# Designing an antibody against a Blautia PTS sugar transporter

The target is a protein from a PTS sugar transporter of the bacterium Blautia, and the sequence used here may be just one domain of it. The binding site combines a largely hydrophobic helical surface with a neighbouring loop rich in side chains that can form polar contacts.

Target sequence: MITRKIKIETISKVKDFVNEISKVDVNADLSNPDRRYIVDAKSILGILSLDISHVMNLTIYDEEKNAGKYEKIFEEFGVRDNN

Starting antibody Fv: VH: EVQLVESGGGLVQPGGSLRLSCAASGFTSSISMMHWVRQAPGKGLEWVASILDIFDLISYADSVKGRFTISADTSKNTAYLQMNSLRAEDTAVYYCARSDFPYGARHFMEYWGQGTLVTVSS VL: DIQMTQSPSSLSASVGDRVTITCRASQSIVYFLAWYQQKPGKAPKLLIYSADTLASGVPSRFSGSRSGTDFTLTISSLQPEDFATYYCQQNKGLPTTFGQGTKVEIK

The predicted pose of the binder on its target:
Amino acid sequence: MITRKIKIETISKVKDFVNEISKVDVNADLSNPDRRYIVDAKSILGILSLDISHVMNLTIYDEEKNAGKYEKIFEEFGVRDNN
Amino acid sequence: EVQLVESGGGLVQPGGSLRLSCAASGFTSSISMMHWVRQAPGKGLEWVASILDIFDLISYADSVKGRFTISADTSKNTAYLQMNSLRAEDTAVYYCARSDFPYGARHFMEYWGQGTLVTVSS
Amino acid sequence: DIQMTQSPSSLSASVGDRVTITCRASQSIVYFLAWYQQKPGKAPKLLIYSADTLASGVPSRFSGSRSGTDFTLTISSLQPEDFATYYCQQNKGLPTTFGQGTKVEIK
């Protein structure tokens, strides 16, 4: 599994994120840091049920060696290490 | 003050049609999901339909698919339920409800109207 | 579709009693569960959202909890105004579903 910290922040970025994640041909989920809320990352209603102003965990059900396939998503929505 | 007001209920014969309206006022959120929930006399709550117009998300209960159409007019802050081919089992109080989208866990029905009675009887 | 099985369908209790109502989801809904109170002739009122969070203005004698797919509404000390019908609702997605309801009556 590939897990990355992401931030969406705004409603317009929800549309952008769903557009990009819908191109992913494997399952993906999105969750709060404490994982109380785990939703389908491809579901607009699911994403809107989370607090998108905070850091979330994106899990893509693919092998870590394949992470390069998702680089656009990680660059656009990823949280930088030096916060 | 926020308010939801249903209208359009009444007495109709089987096979007839009615259009329900739900006028929303006083809400500040620009993103909301509108719902219709019905309650037959002496029975529990039954979800009927929901719409999130900005994302073109519409869903119906199986019991009403093909007969009912939910819609919204964002310029009038109004949701509608067009009910066709009405049956006796559609007799109920019809509530409209609203879910505003504060980010987090607020996809529940926080706001409810007073309900409008639909009676389907010969 | 996610089925919500609510129990009991009715119960009788006295003022001051501890009351417990349960809902079971047919599959995981994580914490996407709400509880509503409805009094005769009135619209439902939201009590609890996210399984365990009290809505604004709801007395602290109401609480909600989750154990897997089992959800519990508890009233720690029943008051006269709490005699009503209670419904759970899963709101993980559409279709959304309600439990059948639990009528709480005075003993």
């Amino acid at each position: 599994m590939i897990t990355r910290k992401i931030k969406i922040e705004t409603i317009s970025k929800v549309k952008d994120f769903v557009n990009e994640i819908s191109k992913v041909d494997v399952n993906a989920d999105l969750s709060n840091p404490d994982r109380r809320y785990i939703v389908d990352a491809k579901s607009i209603l699911g994403i809107l049920s989370l607090d998108i102003s905070h850091v979330m965990n994106l899990t893509i059900y693919d092998e870590e060696k394949n992470a390069g396939k998702y680089e656009k998503i990680f660059e656009e929505f990823g949280v930088r290490d030096n916060n | 003050e926020v308010q939801l007001v249903e209208s359009g209920g009444g007495l109709v014969q089987p096979g007839g049609s009615l259009r329900l309206s739900c006028a929303a006022s006083g809400f500040t959120s620009s993103i909301s999901m509108m719902h219709w929930v019905r309650q037959a006399p002496g029975k529990g709550l039954e979800w009927v339909a929901s719409i999130l117009d900005i994302f073109d998300l519409i869903s119906y209960a199986d019991s009403v698919k093909g007969r009912f159409t939910i819609s919204a007019d964002t310029s009038k802050n109004t949701a509608y339920l067009q009910m066709n081919s009405l049956r006796a089992e559609d007799t109920a109080v019809y509530y409209c409800a609203r879910s505003d989208f504060p980010y987090g866990a607020r996809h529940f029905m926080e706001y409810w109207g007073q309900g409008t009675l639909v009676t389907v009887s010969s | 579709d996610i089925q919500m099985t609510q129990s009991p369908s009715s119960l009788s209790a006295s003022v001051g009693d501890r009351v417990t109502i349960t809902c079971r989801a047919s599959q995981s809904i994580v914490y996407f569960l709400a509880w509503y109170q409805q009094k005769p002739g009135k619209a439902p009122k939201l009590l609890i959202y996210s399984a365990d969070t009290l809505a604004s203005g709801v007395p602290s004698r109401f609480s909600g909890s989750r154990s897997g797919t089992d959800f519990t509404l508890t009233i720690s000390s029943l008051q006269p105004e709490d005699f009503a019908t209670y419904y759970c609702q899963q709101n993980k997605g559409l279709p959304t579903t309600f439990g059948q309801g639990t009528k709480v009556e005075i003993k």

Numbering runs sequentially along each chain and follows no antibody scheme. Antibody residues are marked heavy or light, and all others belong to the target. Every structure and outcome here comes from computer prediction, not from an assay.

The target's helices present I11, V14, K15, I44, L45, L48 and S49, mostly to the heavy chain. Its loop carries R35, R36, Y37 and V39 and mainly faces the light chain. Each mutant is built from, and compared with, the parent sequence, meaning the best design so far.

## Heavy CDR-H2 and light CDR-L1

What happens when heavy F55->L is paired with light V30->S?

Result: The mutant is predicted to bind more weakly, and the parent sequence stays. Heavy F55 rests against target I11, K15, I44 and L48, while light V30 only grazes R36 and Y37. Leucine may cover the helical patch less well, but the mutant cannot be placed reliably, so its contacts are unknown.

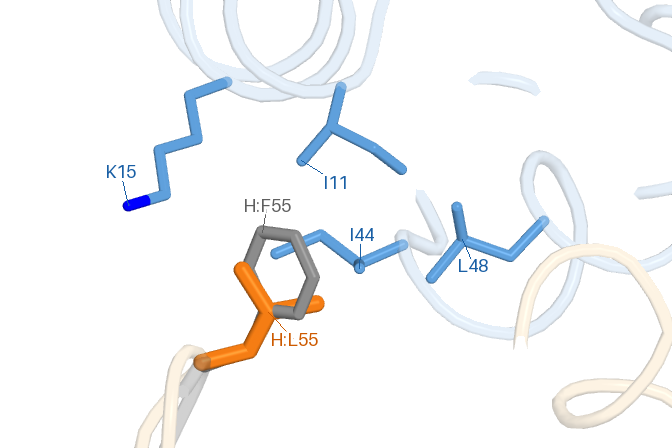
Heavy F55->L is laid onto the parent's pose beside target I11, K15, I44 and L48, with the old side chain gray, the new one orange and target residues blue. Each close-up shows one of several predicted models, with close polar atoms joined by dashes; the description keeps to bonds found in a majority of the models.

## Heavy CDR-H3 and the light loops

How does heavy R106->G fare alongside light V30->S?

Result: This pair is predicted to strengthen binding, and the mutant becomes the parent sequence. Heavy R106 has no lasting contact, whereas glycine brushes target S49. Light S30 gains a hydrogen bond to the backbone of R36, although heavy G104 loses its backbone bond to L50. Shedding a bulky positive side chain near an arginine-bearing loop may help, but neither replacement can take sole credit.

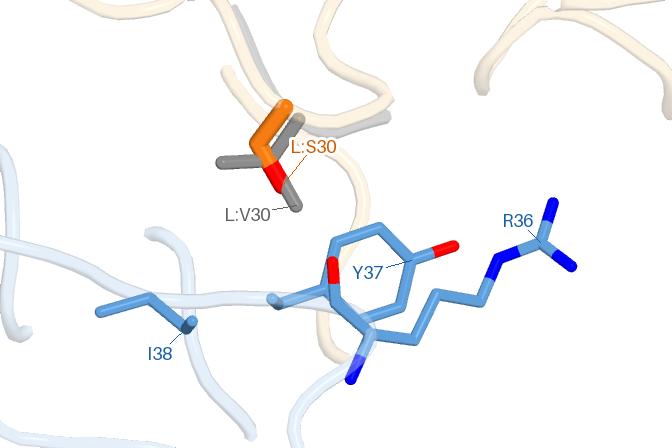
Light V30->S is shown with target R36, Y37 and I38.

What do heavy H107->V and light L94->Y do together?

Result: They are predicted to be harmful and are dropped. Heavy H107 leans on target L45, which the shorter valine hardly reaches, while light Y94 keeps the leucine's contact with L45. Heavy F55 also loses L48, heavy F101 loses L45, and heavy A105 loses its backbone hydrogen bond to S49, suggesting a wider shift in fit.

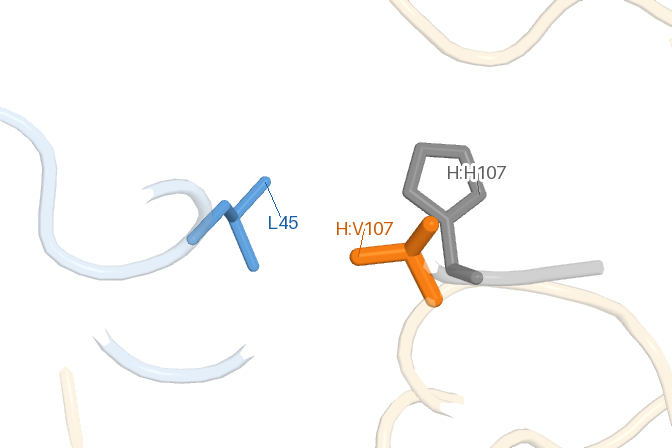
Heavy H107->V appears next to target L45.

What about heavy G106->L with light L94->G?

Result: The mutant underperforms in silico. Heavy L106 gains contact with target Y37 and S49, but light G94 has no side chain to cover L45. The hydrogen bonds from heavy A105 to S49 and light S30 to R36 disappear, and light F32 parts from Y37. The added bulk apparently fails to repay these losses, and may cause some of them.

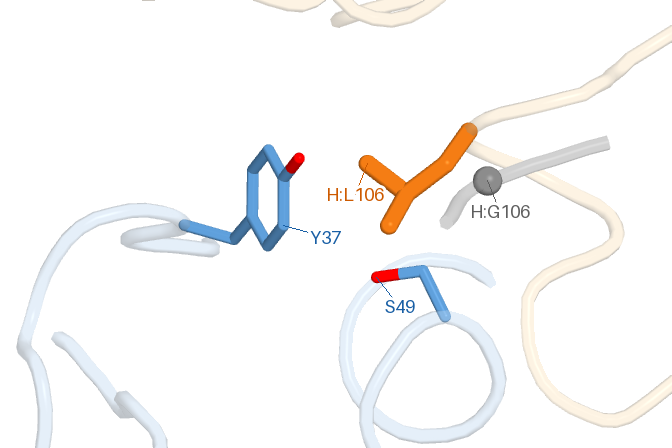
Heavy G106->L is drawn with target Y37 and S49.

## The second CDR of each chain

How does the design respond to heavy I54->Y and light S50->E?

Result: It is predicted to bind more tightly, so both replacements join the parent sequence. Where heavy I54 only skims target I11 and K15, the larger tyrosine lies against both and adds a backbone hydrogen bond with K15. Light E50 keeps the serine's hydrogen bonds with R36 and Y37, though light S30 loses its bond to R36. Fuller coverage of the helix and a negative charge near arginine could both contribute.

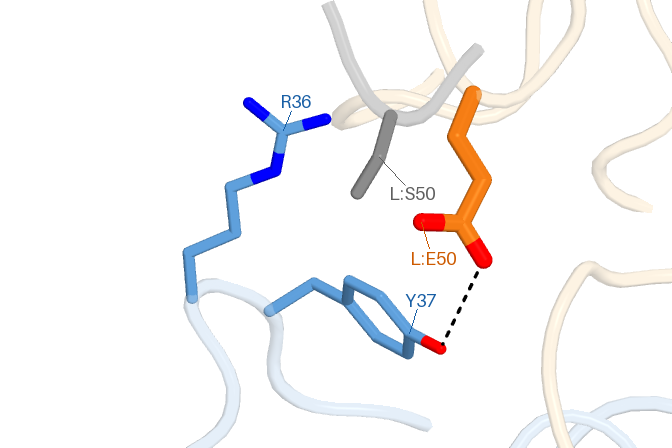
Light S50->E is shown beside target R36 and Y37.

## Around the target's Y37 and S49

What follows from heavy A105->P plus light F32->Q?

Result: The combination is predicted to weaken binding and is not kept. Heavy A105 shares a backbone hydrogen bond with target S49, whereas proline, which lacks an amide hydrogen, holds no stable contact. Light F32 spans Y37, V39 and S49, but glutamine retains only Y37. A new contact between heavy P102 and I11 seems insufficient to compensate.

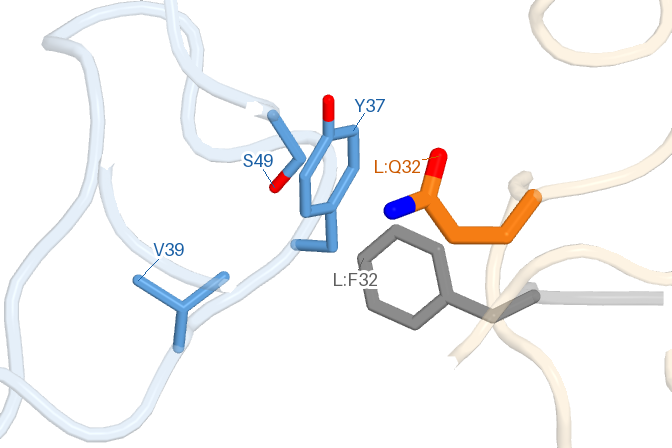
Light F32->Q appears with target Y37, V39 and S49.

## Light CDR-L3

What does light K92->V do on its own?

Result: It is predicted to be helpful and is carried into the parent sequence. Neither side chain touches the target consistently, so contacts do not explain the gain. Removing a positive charge or altering the loop's shape are possible reasons.

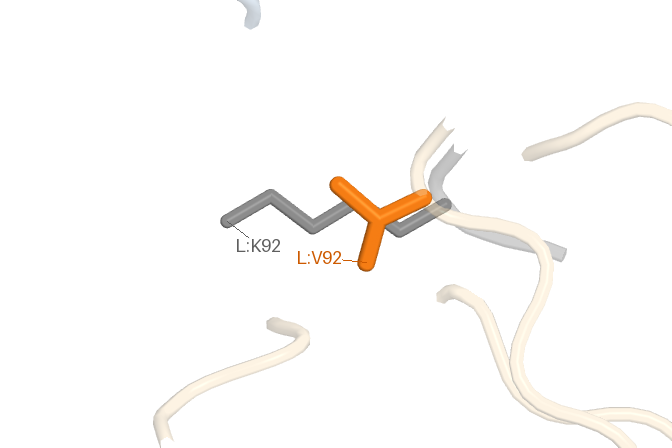
Light K92->V is shown with no target residue near enough to draw.

## The aromatic side chains of both chains

How do heavy F55->L and light F32->Q behave in combination?

Result: This mutant is predicted to bind far more weakly. Heavy F55 reaches target I11, V14, K15, I44 and L48, but leucine reaches only I11 and K15. Light Q32 keeps Y37 and gives up S49. Heavy Y54 also lets go of K15, and light E50 loses the salt bridge it now makes with R36 in the parent. New polar links, from heavy D56 to K15 and light E50 to Y37, appear to be poor substitutes.

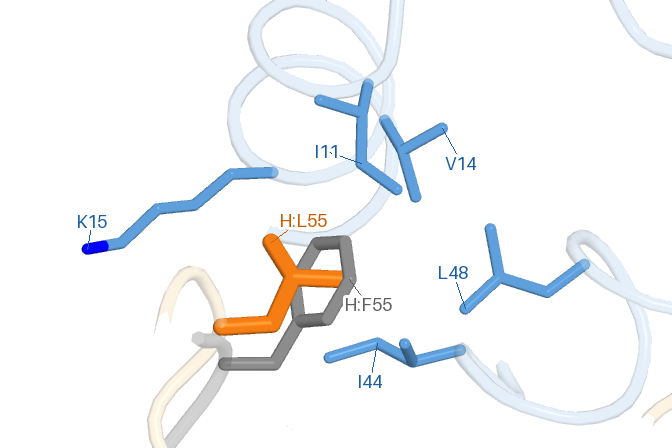
Heavy F55->L is drawn among target I11, V14, K15, I44 and L48.

And what does light F32->Q do alone?

Result: It underperforms in silico by a wide margin. Glutamine again holds target Y37 but not S49, and the salt bridge from light E50 to R36 is lost. With this replacement isolated, the likely lesson is that a flat, nonpolar ring seats the light chain better than a flexible amide.

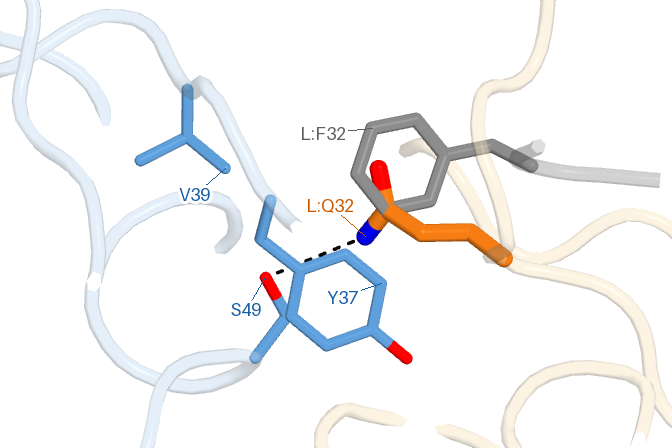
Light F32->Q is shown against target Y37, V39 and S49.

## The light chain at the target's R36

What happens with light E50->S, a return to the starting residue?

Result: The reversal is predicted to weaken binding greatly, so glutamate stays. Serine keeps the backbone hydrogen bond with target R36, and both touches and hydrogen-bonds Y37, but it cannot form the salt bridge to R36. Heavy A105 regains its bond to S49 and light Y31 meets Y37, yet neither rescues the mutant. This points to the charge as the valuable feature.

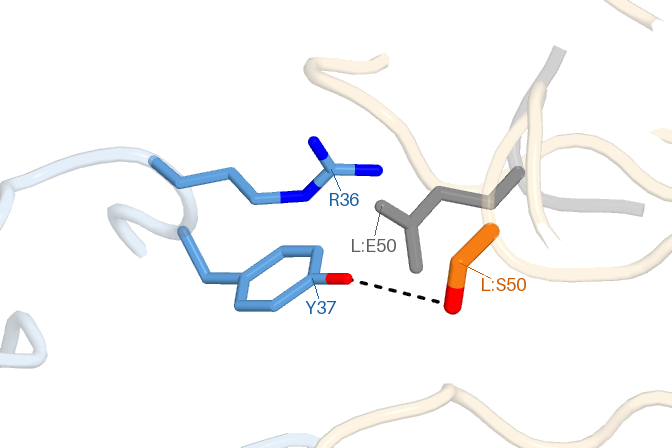
Light E50->S appears beside target R36 and Y37.

How do light S30->D and light Y31->M affect the design?

Result: Together they are predicted to be harmful. Light S30 makes glancing contact with target Y37, and aspartate only brushes R36, Y37 and I38, forming no salt bridge. Light Y31 lies against R36, which methionine scarcely touches, and light E50 loses its backbone hydrogen bond there. An aromatic face may support the arginine better.

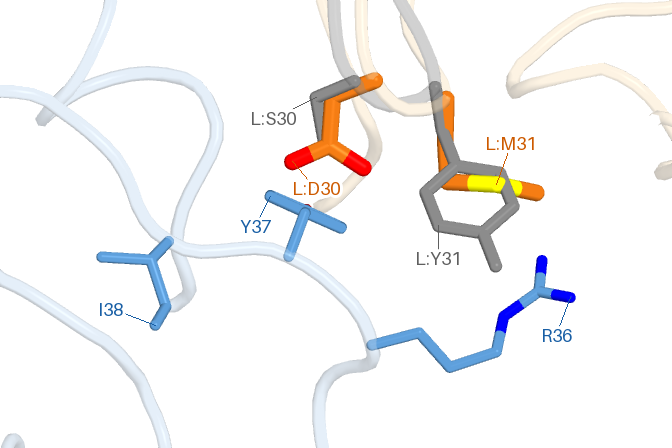
Light Y31->M and light S30->D are drawn with target R36, Y37 and I38.

## The third CDRs and light CDR-L1

What is the effect of heavy M109->I?

Result: The mutant is predicted to bind more weakly. Neither residue has a persistent target contact, yet the salt bridge from light E50 to R36 disappears. The effect is presumably indirect, perhaps because branched isoleucine alters how CDR-H3 sits against the light chain.

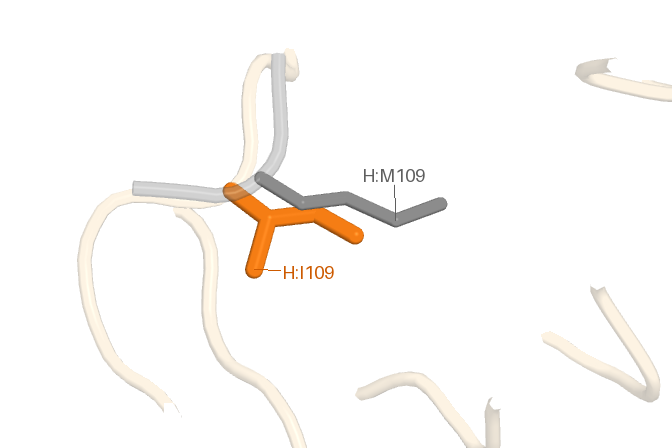
Heavy M109->I is shown with no target residue within drawing range.

What if light F32->Q is combined with light N91->D?

Result: The pair is predicted to be very harmful. Light Q32 once more loses target S49, and light residue 91 makes no sustained contact in either form. Light E50 trades its salt bridge with R36 for one with R35, and its close fit against Y37 for a hydrogen bond, while heavy G104 gains a backbone bond with R35. These new links do not seem to replace the ring.

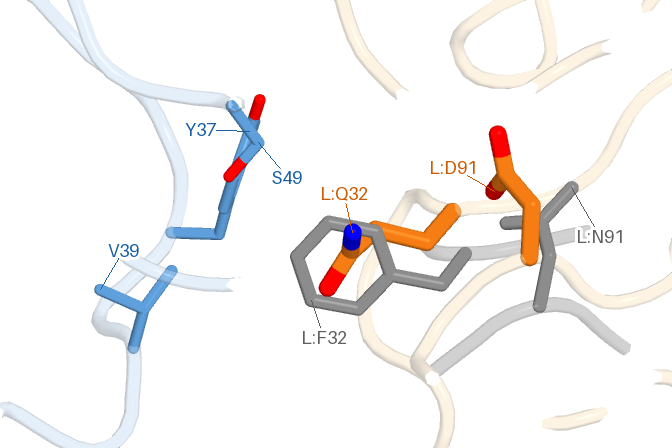
Light F32->Q and light N91->D appear with target Y37, V39 and S49.

## Across the heavy chain loops

How does heavy F55->S fare?

Result: It is predicted to weaken binding sharply, and the mutant has no trustworthy placement on the target. Small, polar serine probably cannot cover the surface that phenylalanine spans across target I11, V14, K15, I44 and L48. That reading also fits both mutants with leucine here.

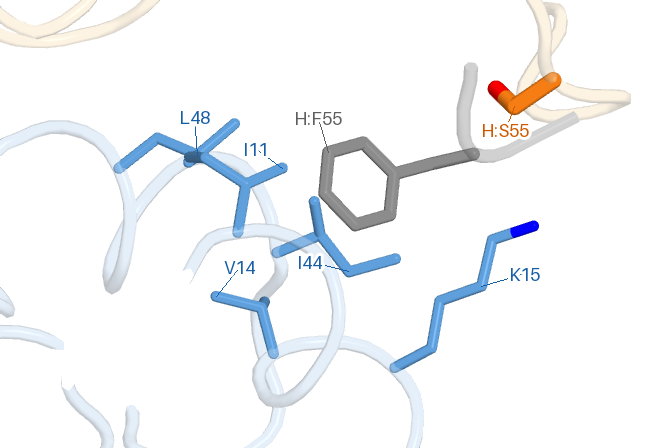
Heavy F55->S is laid onto the parent's pose with target I11, V14, K15, I44 and L48.

What comes of heavy G104->S with heavy A105->P?

Result: The pair is predicted to be harmless but brings no clear gain, so the parent sequence stands. Heavy G104 only grazes target R35, Y37 and S49, and serine keeps no regular contact. Heavy A105 touches Y37, while proline touches S49 instead. This stretch appears tolerant, hinting that light F32->Q is the costlier partner in the earlier proline mutant.

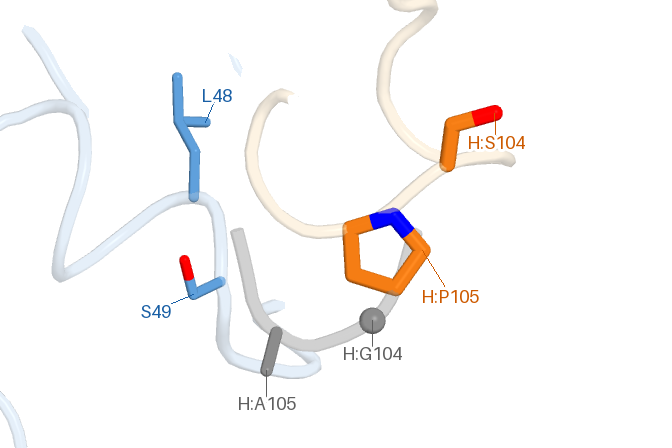
Heavy G104->S and heavy A105->P are shown near target L48 and S49, with the parent laid onto the mutant's pose.

What does heavy I31->Y do?

Result: The mutant heavily underperforms in silico and is not kept. Both side chains rest on target I11, but with tyrosine, heavy H107 gains a hydrogen bond to the backbone of L45 and light E50 loses its salt bridge with R36. The local contact does not explain the drop, though the larger ring may nudge the whole antibody.

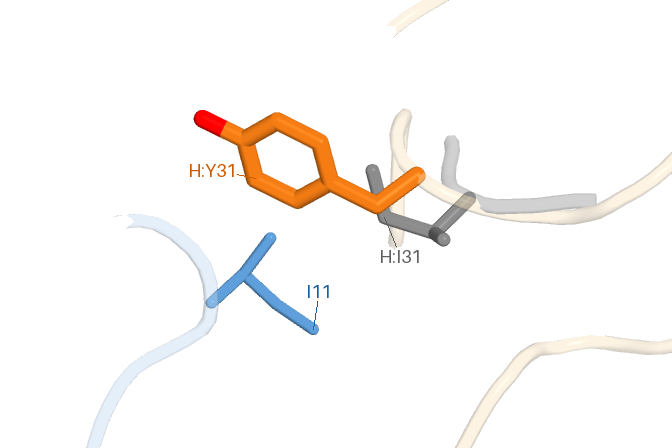
Heavy I31->Y is drawn next to target I11.

## The whole interface

The best design carries heavy I54->Y and heavy R106->G, with light V30->S, light S50->E and light K92->V. It is predicted to bind far more tightly than the starting antibody, although confidence in its modelled interface is only moderate.

Final sequence: VH: EVQLVESGGGLVQPGGSLRLSCAASGFTSSISMMHWVRQAPGKGLEWVASILDYFDLISYADSVKGRFTISADTSKNTAYLQMNSLRAEDTAVYYCARSDFPYGAGHFMEYWGQGTLVTVSS VL: DIQMTQSPSSLSASVGDRVTITCRASQSISYFLAWYQQKPGKAPKLLIYEADTLASGVPSRFSGSRSGTDFTLTISSLQPEDFATYYCQQNVGLPTTFGQGTKVEIK

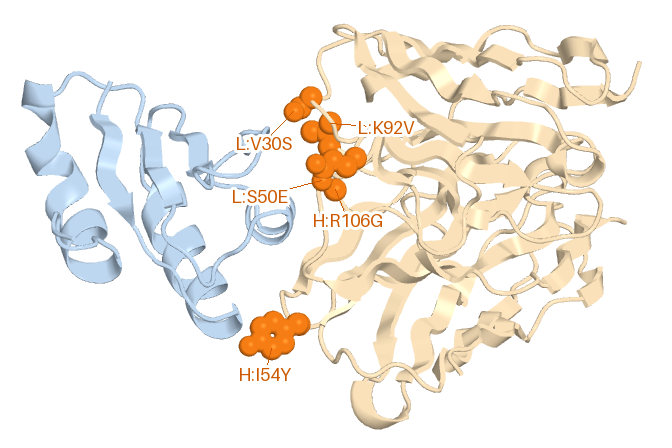
The final complex shows the target in pale blue and the antibody in pale orange, with side chains that differ from the start as orange spheres.

On the target's helices, the predictions favor broad hydrophobic coverage. Heavy F55 is central, with aliphatic heavy I31 on target I11 and heavy F101 on L48, while heavy M33, heavy L57 and light L94 gather around L45. Aromatic heavy Y54 and tiny heavy G106, which forms a backbone hydrogen bond with S49, also fit, though each arrives with a second replacement.

At the target's loop, the predictions favor acids and aromatic rings. Light E50 and light D52 form salt bridges with target R36, light Y31 lies alongside it, and light F32 covers Y37 and S49. Away from direct contact, they prefer valine to lysine at light 92 and methionine to isoleucine at heavy 109.

The clearest things to avoid are serine at heavy 55, glutamine at light 32, tyrosine at heavy 31 and loss of the acid at light 50. Several mutants with weaker predicted binding lose the light E50 salt bridge through replacements elsewhere, so the predictions favor designs that hold the helical patch and target R36 at the same time.